Minibinder variants against a RelE/StbE family toxin

The target is an addiction module toxin of the RelE/StbE family, from Bacteroidota.

Target sequence: MKKIRYSTKAKKDLKKYRNDLQLMKALYDVLEKLANGTILPKEYKAHVLIGKYKDCMECHIKSNFLLIWIDTEHDVIEIVRIGSHSELF

Starting binder sequence: QNELSPEETFEFLDQMADKMAKRIPGFKEELAALKARRGDPKAQAQARELAARASDVNLELIEMGLQ

Here is the predicted structure of the unmutated complex.
Amino acid sequence: MKKIRYSTKAKKDLKKYRNDLQLMKALYDVLEKLANGTILPKEYKAHVLIGKYKDCMECHIKSNFLLIWIDTEHDVIEIVRIGSHSELF
Amino acid sequence: QNELSPEETFEFLDQMADKMAKRIPGFKEELAALKARRGDPKAQAQARELAARASDVNLELIEMGLQ
Repeated sequence: MKKIRYSTKAKKDLKKYRNDLQLMKALYDVLEKLANGTILPKEYKAHVLIGKYKDCMECHIKSNFLLIWIDTEHDVIEIVRIGSHSELF
Repeated sequence: QNELSPEETFEFLDQMADKMAKRIPGFKEELAALKARRGDPKAQAQARELAARASDVNLELIEMGLQ
């Protein structure tokens, strides 16, 4: 099982969505899959980013709710950002 | 708006209840009291706040590797 760590910016992102329980529930499902080393189902459209977040992974928790993370070499997944496309790019 | 309905809020709390009972003293008792008043807008608002607290705790549990 991999550890999850939230970046400072990700913690700020999470505070904005704290009361949106539908989004938060969907986020937990993805975080638990990542921590367990589970390959995300195809509908999450997980892929490697270029440009601003080069070498980070991204997936679509919902159609306009993105998760950006780094899978580090120490079995730690660092959550970089969480939010809408316009907020993150 | 992505706000859950009162029914969805109580469903969320029910799904989280066993996990939260281990971390928040009196969680199941508070949830039961709120469910007894589920038609009351004040209780519905309190349930949403309890759900936000549970969400905060769950994020911390995930970071700690606890389920």

Nothing here is measured in the lab; every structure and every effect is a computed prediction.

1. The first mutant carries I62F in helix 3 of the starting binder, where I62 rests against target I4, Y28 and L31. It is expected to be a stronger binder and becomes the parent, the design on which further substitutions are made and judged. F62 keeps those contacts, reaches target E32 and forms a backbone-to-backbone hydrogen bond with target I4, while binder K19 loses its salt bridge to target E32. The larger ring probably fills this mostly nonpolar patch more completely.

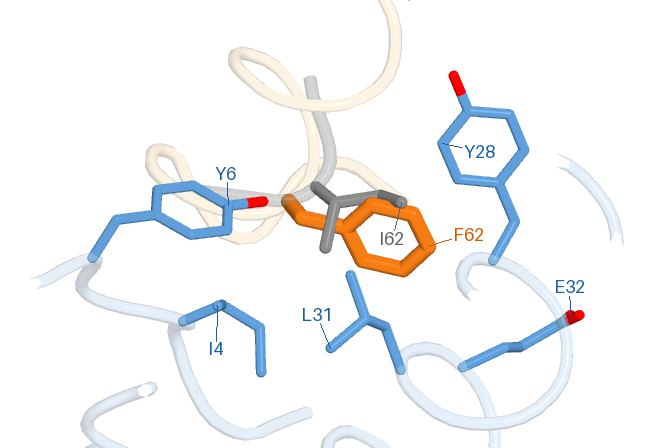
Binder I62F, with the old side chain in gray, the new one in orange, and target I4, Y6, Y28, L31 and E32 in blue. Only one of the repeated predictions is pictured each time, with dashes for its possible hydrogen bonds; the text follows the consensus of the predictions, so the two can differ.

2. F12Y and S55L are made together. In binder helix 1, F12 touches target L21 and Y28; in helix 3, S55 hydrogen-bonds to target Y28. The pair is predicted to strengthen binding, and both are carried forward. Y12 now lies against target K25 and L55 against target M24 and Y28. Binder Q1, N2 and M16 pick up target D20, Q22 and Y28, respectively, while binder L59 loses target M24 and Y28. Leucine plausibly suits these nonpolar neighbors better than serine, but the two effects cannot be separated.

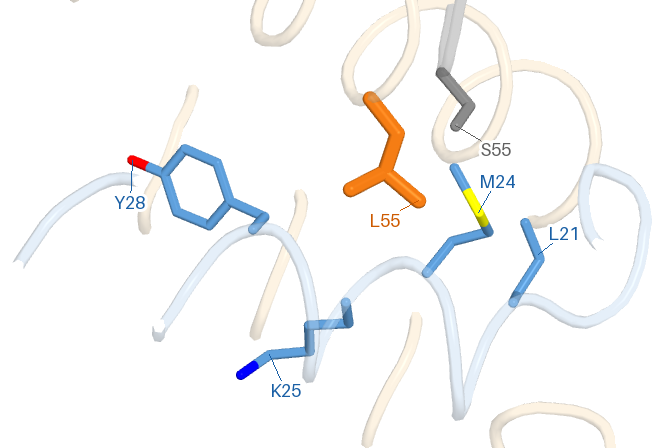
Binder S55L beside target L21, M24, K25 and Y28.

3. L59A shortens a binder helix 3 residue that touches target Y6 and hydrogen-bonds to it through the backbone. The result is a large predicted loss, and the parent stays. The mutant cannot be placed reliably on the target. Alanine retains the backbone groups, so the likely cause is the missing nonpolar bulk.

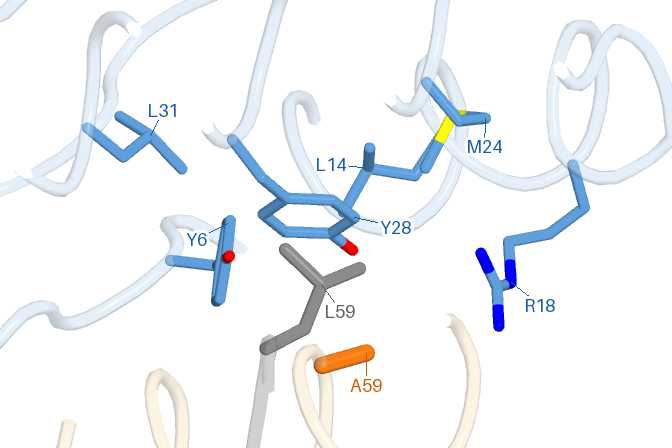
Binder L59A among target Y6, L14, R18, M24, Y28 and L31.

4. This mutant combines P25K and N58D. P25 sits in a binder loop without persistent target contact, and N58, in helix 3, leans on target Y28. Together they are predicted to be strongly deleterious, and neither is kept. No dependable bound arrangement emerges. Removing proline may loosen the loop, or a negative charge may be costly against the target's aromatic ring; either could be responsible.

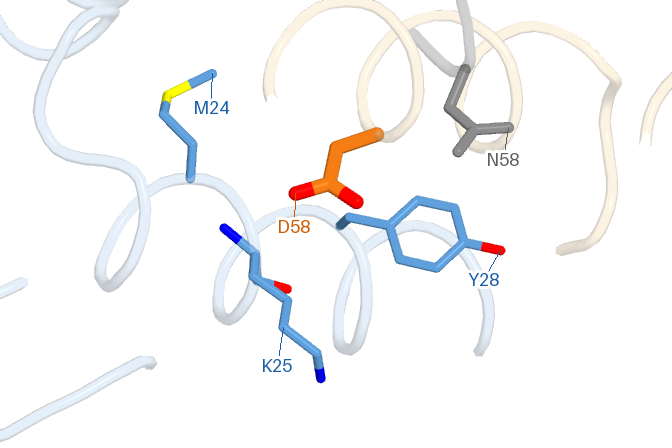
Binder N58D, laid onto the parent's pose, near target M24, K25 and Y28.

5. Q1R and G65L alter the loops at opposite ends of the binder. Q1 contacts target D20, while G65 only grazes target M1, K2 and K3. The mutant is expected to be a much weaker binder and is set aside. Its position on the target is uncertain, so contacts offer no explanation. Leucine may not tolerate a backbone shape open to glycine, though the arginine could also contribute.

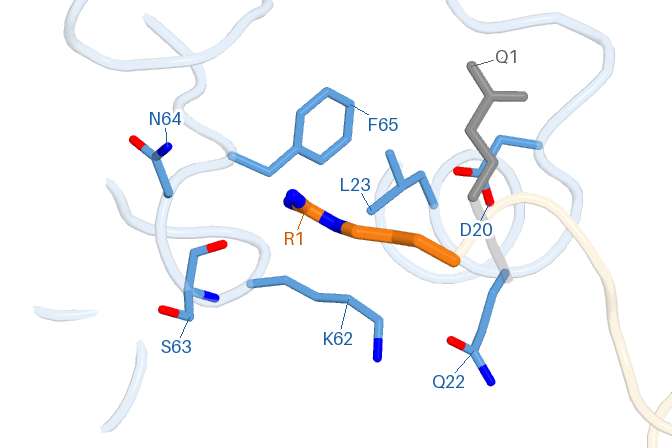
Binder Q1R, superimposed on the parent's pose, with target residues including D20, Q22 and L23.

6. M16I changes a residue in binder helix 1 that lies against target Y28. It is predicted to diminish binding sharply, so the parent keeps methionine. I16 makes no lasting contact with the target. Binder K19 gains a hydrogen bond to target Y28, but binder Q1 and N2 lose their packing against target D20 and Q22. Isoleucine, shorter and branched near the backbone, probably cannot reach the ring as methionine does.

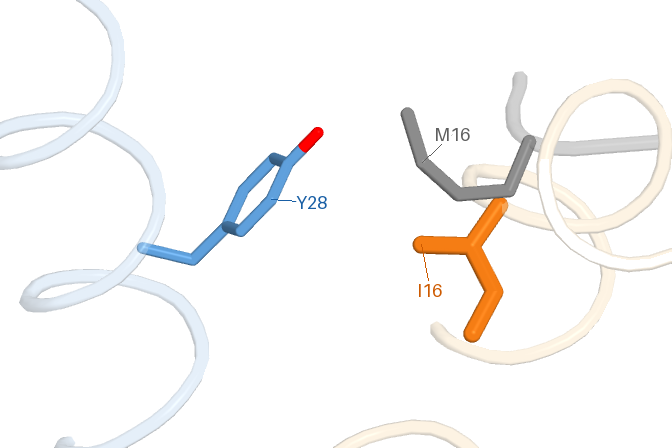
Binder M16I and target Y28.

7. N58M replaces the binder helix 3 asparagine that touches target Y28. This is a predicted loss and is not carried forward. M58 still meets the same ring, while binder Q1 and N2 no longer rest on target D20 and Q22. The local contact does not explain the result; the longer side chain might shift the binder enough to disturb its N-terminal loop.

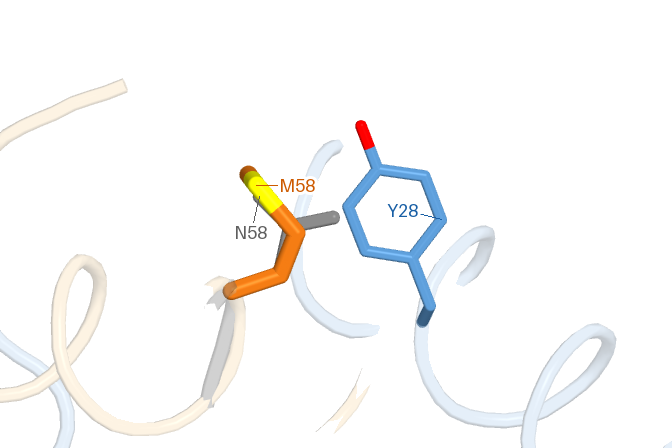
Binder N58M next to target Y28.

8. E8K and L59M come together. E8, in binder helix 1, only brushes target Q22, and L59 contacts target Y6. The combination is predicted to be neutral, and the parent is unchanged. K8 has no consistent partner. M59 keeps the backbone hydrogen bond to target Y6 and settles against target L27, Y28 and L31. Binder A51 and L55 add contacts with the target, while Q1 and N2 lose some. Methionine seems to supply the bulk that alanine lacks, although opposing effects of the two substitutions could cancel.

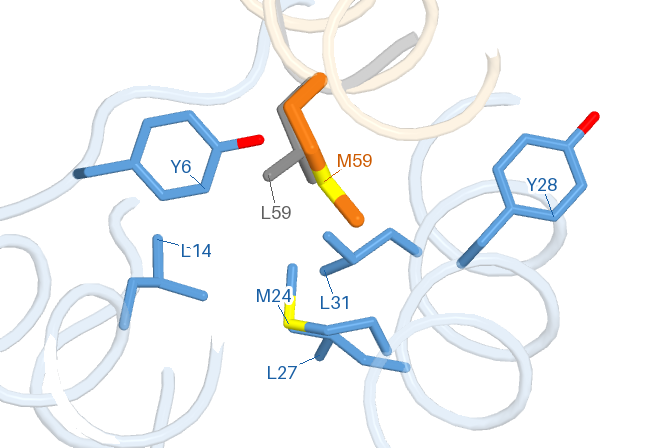
Binder L59M among target Y6, L14, M24, L27, Y28 and L31.

9. F62I restores the starting residue in binder helix 3. In the parent, F62 touches target M1, I4, Y28, L31, E32 and A35, and shares a backbone hydrogen bond with I4. The reversal is predicted to weaken binding, so phenylalanine stays. I62 retains most of those neighbors but loses target M1 and the hydrogen bond, and binder L59 loses its backbone bond to target Y6. As in mutant 1, the ring appears to seat helix 3 better against the target strand.

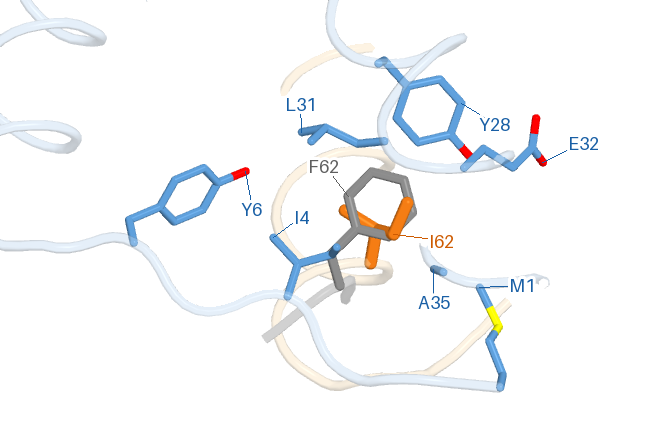
Binder F62I with target M1, I4, Y6, Y28, L31, E32 and A35.

10. Here F62I is paired with N2E. Binder N2, in the N-terminal loop, touches and hydrogen-bonds to target Q22, while F62 occupies the patch around target I4 and L31. The predicted loss is large, and both are dropped. No reliable complex is modelled. Because F62I alone costs less, N2E probably adds to the damage, perhaps by bringing a negative charge near target D20.

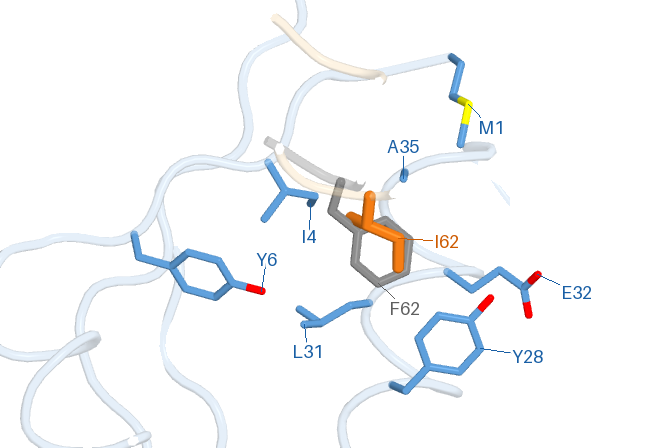
Binder F62I in the double mutant, with target M1, I4, Y6, Y28, L31, E32 and A35.

11. L55R and D56S change adjacent residues of binder helix 3. L55 lies against target M24 and Y28, and D56 forms a salt bridge with target R18. Binding is predicted to weaken greatly, and the parent stands. The mutant finds no well-defined place on the target. It puts a positive charge at a nonpolar contact and removes the acidic partner of target R18, and either change might account for the loss.

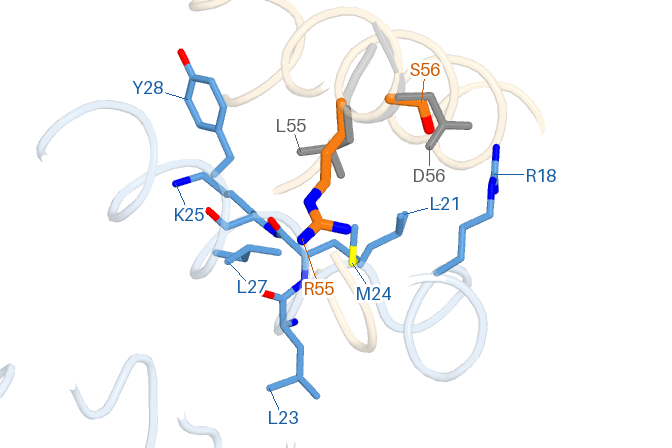
Binder L55R and D56S, laid onto the parent's pose, with target residues including R18, M24, K25 and Y28.

12. Q67N shortens the binder's C-terminal side chain, which touches target M1, by one methylene group. The substitution is predicted to be deleterious and is not retained. N67 still touches target M1 and nothing else changes visibly, so the contacts leave this result unexplained.

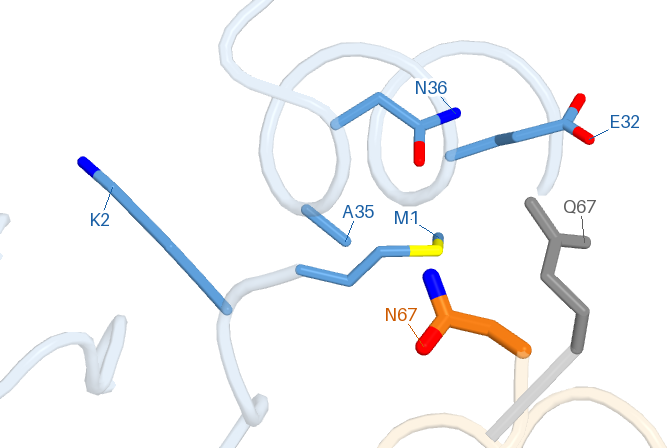
Binder Q67N near target M1, K2, E32, A35 and N36.

13. D56Y puts an aromatic ring in binder helix 3 where aspartate pairs with target R18. This mutant is expected to be a weaker binder, and D56 stays. Y56 lies against target L14, K15 and R18, and binder A51, A52 and L55 gain contacts, but binder Q1, N2 and L4 lose packing around target D20 and Q22. The added surface apparently does not repay the lost salt bridge and the looser N-terminal loop.

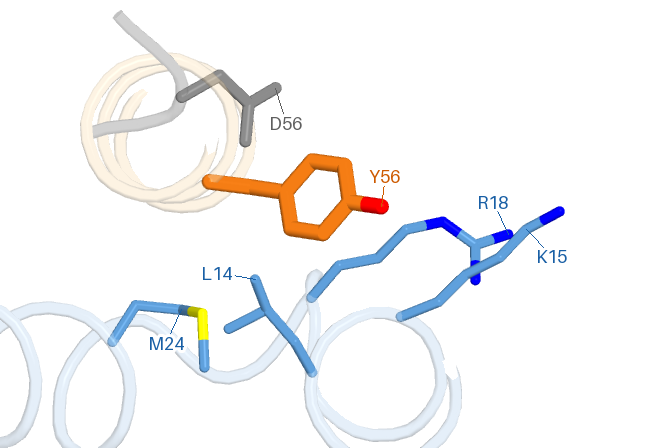
Binder D56Y beside target L14, K15, R18 and M24.

14. F62N and Q67F are made together. Binder F62 covers the patch that includes target I4, Y28 and L31, and binder Q67 touches target M1. The pair is predicted to diminish binding severely and is discarded. How the mutant would dock is unclear. A small polar residue at position 62 is a plausible cause, given that even isoleucine falls short there, but Q67F is not tested alone.

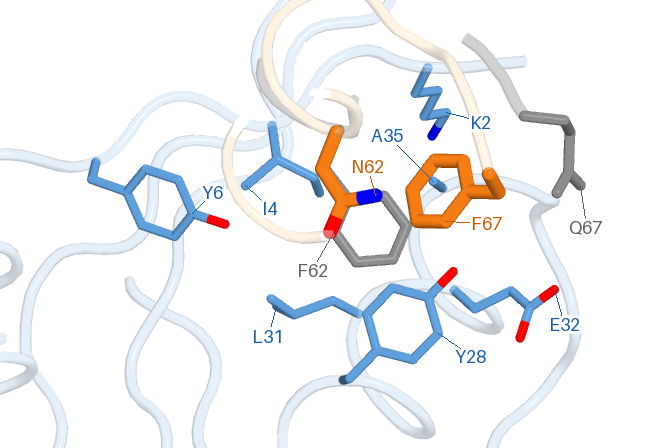
Binder F62N and Q67F with target K2, I4, Y6, Y28, L31, E32 and A35.

15. E3Q removes a charge from the binder's N-terminal loop, where E3 makes only glancing contact with target Q22. It is predicted to boost binding, and the mutant becomes the parent. Q3 hydrogen-bonds to the backbone of target N19 and uses its own backbone to bond to target Q22. Binder N2 also gains a backbone-to-backbone hydrogen bond with target L21. A neutral amide can donate a hydrogen bond, unlike glutamate, and probably sits more easily near target D20.

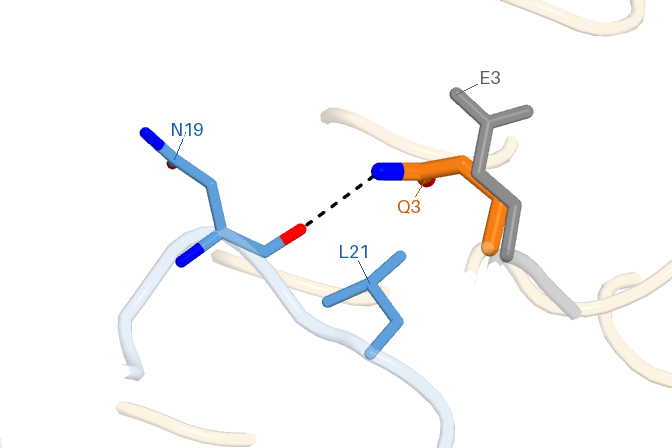
Binder E3Q with target N19 and L21.

16. L4F enlarges the next residue in that binder loop, which rests on target L21 and Q22. The outcome is a predicted loss, so leucine is kept. F4 holds both contacts and adds target K25, but binder N2 loses its backbone bond with target L21, and binder M16 leaves target Y28. The ring may be too bulky to let the surrounding residues stay in place.

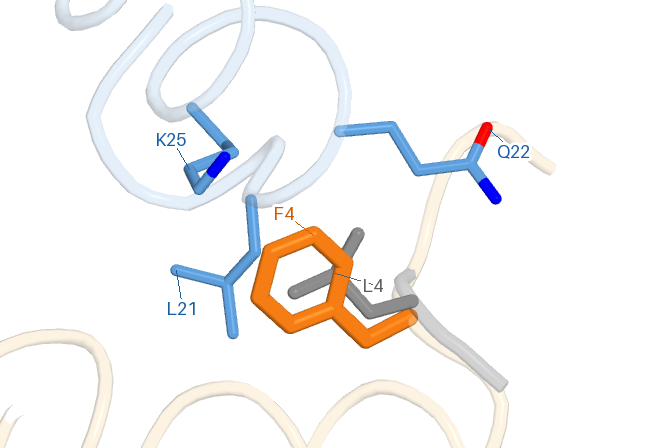
Binder L4F against target L21, Q22 and K25.

17. M16Q places an amide in binder helix 1 where methionine touches target Y28. The predicted gain is large, and this mutant is the new parent. Q16 hydrogen-bonds to target Y28. Binder Y12 now reaches that ring too and binder L4 reaches target K25, although Q3 loses its bond to target N19. Glutamine probably preserves the unbranched reach that methionine has and isoleucine lacks, while adding a partner for the tyrosine hydroxyl.

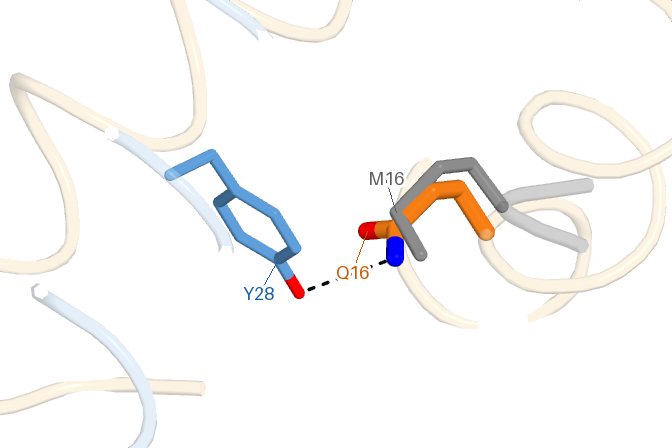
Binder M16Q and target Y28.

18. E63L makes a binder helix 3 position nonpolar where glutamate lies against target Y6. It is predicted to be highly deleterious, and the parent keeps E63. No trustworthy bound structure results, so the reason is uncertain. Glutamate may offer its methylene groups to the ring while its charge suits the basic surroundings, which include target R5 and K11.

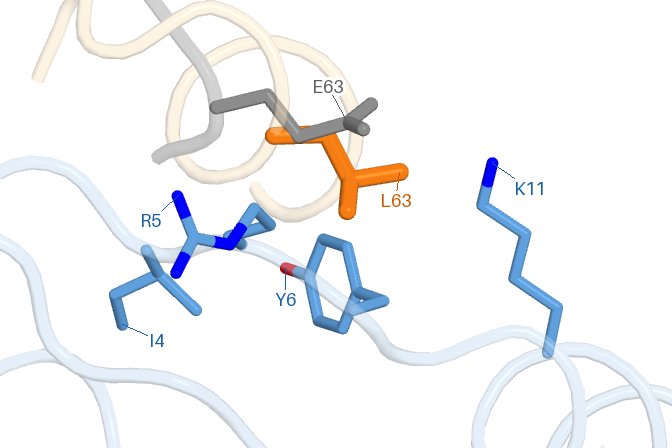
Binder E63L, superimposed on the parent's pose, near target I4, R5, Y6 and K11.

19. Y12F and R48Q are combined. Y12, in binder helix 1, touches target K25 and Y28, and R48, in helix 3, touches target L21. The pair is predicted to be beneficial, and both are kept. F12 and Q48 have the same partners as before, while binder N2 takes over from Q1 in resting against target D20 and loses a backbone hydrogen bond to it. These shifts do not explain the gain. Less positive charge facing a basic target may help, but neither substitution can be credited alone.

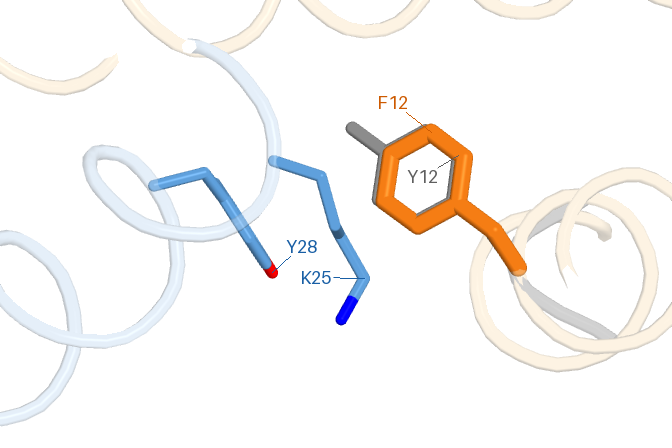
Binder Y12F beside target K25 and Y28.

Mutant 19 is the best design overall and is expected to be a much stronger binder than the start. It carries E3Q, M16Q, R48Q, S55L and I62F, with position 12 back at its starting phenylalanine.

Final binder sequence: QNQLSPEETFEFLDQQADKMAKRIPGFKEELAALKARRGDPKAQAQAQELAARALDVNLELFEMGLQ

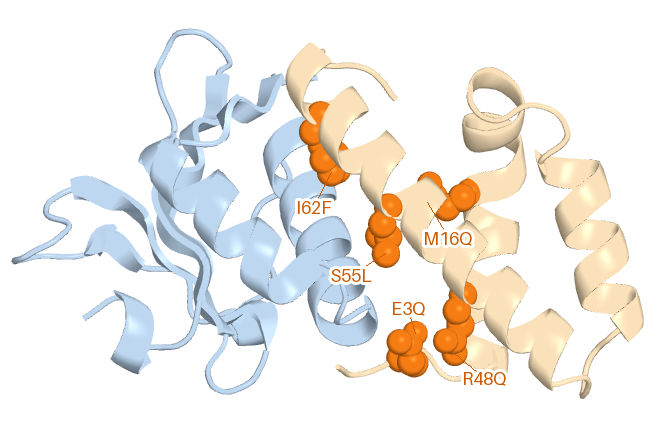
The final complex, with the target in pale blue, the binder in pale orange and the side chains that differ from the start as orange spheres.

The predictions favor a binder that surrounds target Y28 and covers the nonpolar surface beside it. On binder helix 3, they prefer phenylalanine at 62, against target I4, Y28 and L31, and a long nonpolar residue at 59, where leucine serves and methionine appears tolerated. Leucine at 55, against target M24 and Y28, fits the same pattern, though it is only tested alongside other changes. On helix 1, the best design has an aromatic ring at 12 and an unbranched glutamine at 16 that hydrogen-bonds to target Y28.

Around this core, the predictions favor polar binder residues: D56 for its salt bridge to target R18, N58 beside target Y28, E63 at target Y6 and Q67 at target M1. The binder's N-terminal loop does best with neutral amides at 2 and 3 and leucine at 4, lying along target D20, L21 and Q22. The changes to avoid, by these predictions, are smaller side chains at 59 or 62, isoleucine at 16, acidic residues at 3 and probably 2, and added hydrophobic bulk at 4, 56, 58 or 63. Extra contacts at one position are a poor trade when they cost a salt bridge or dislodge the N-terminal loop.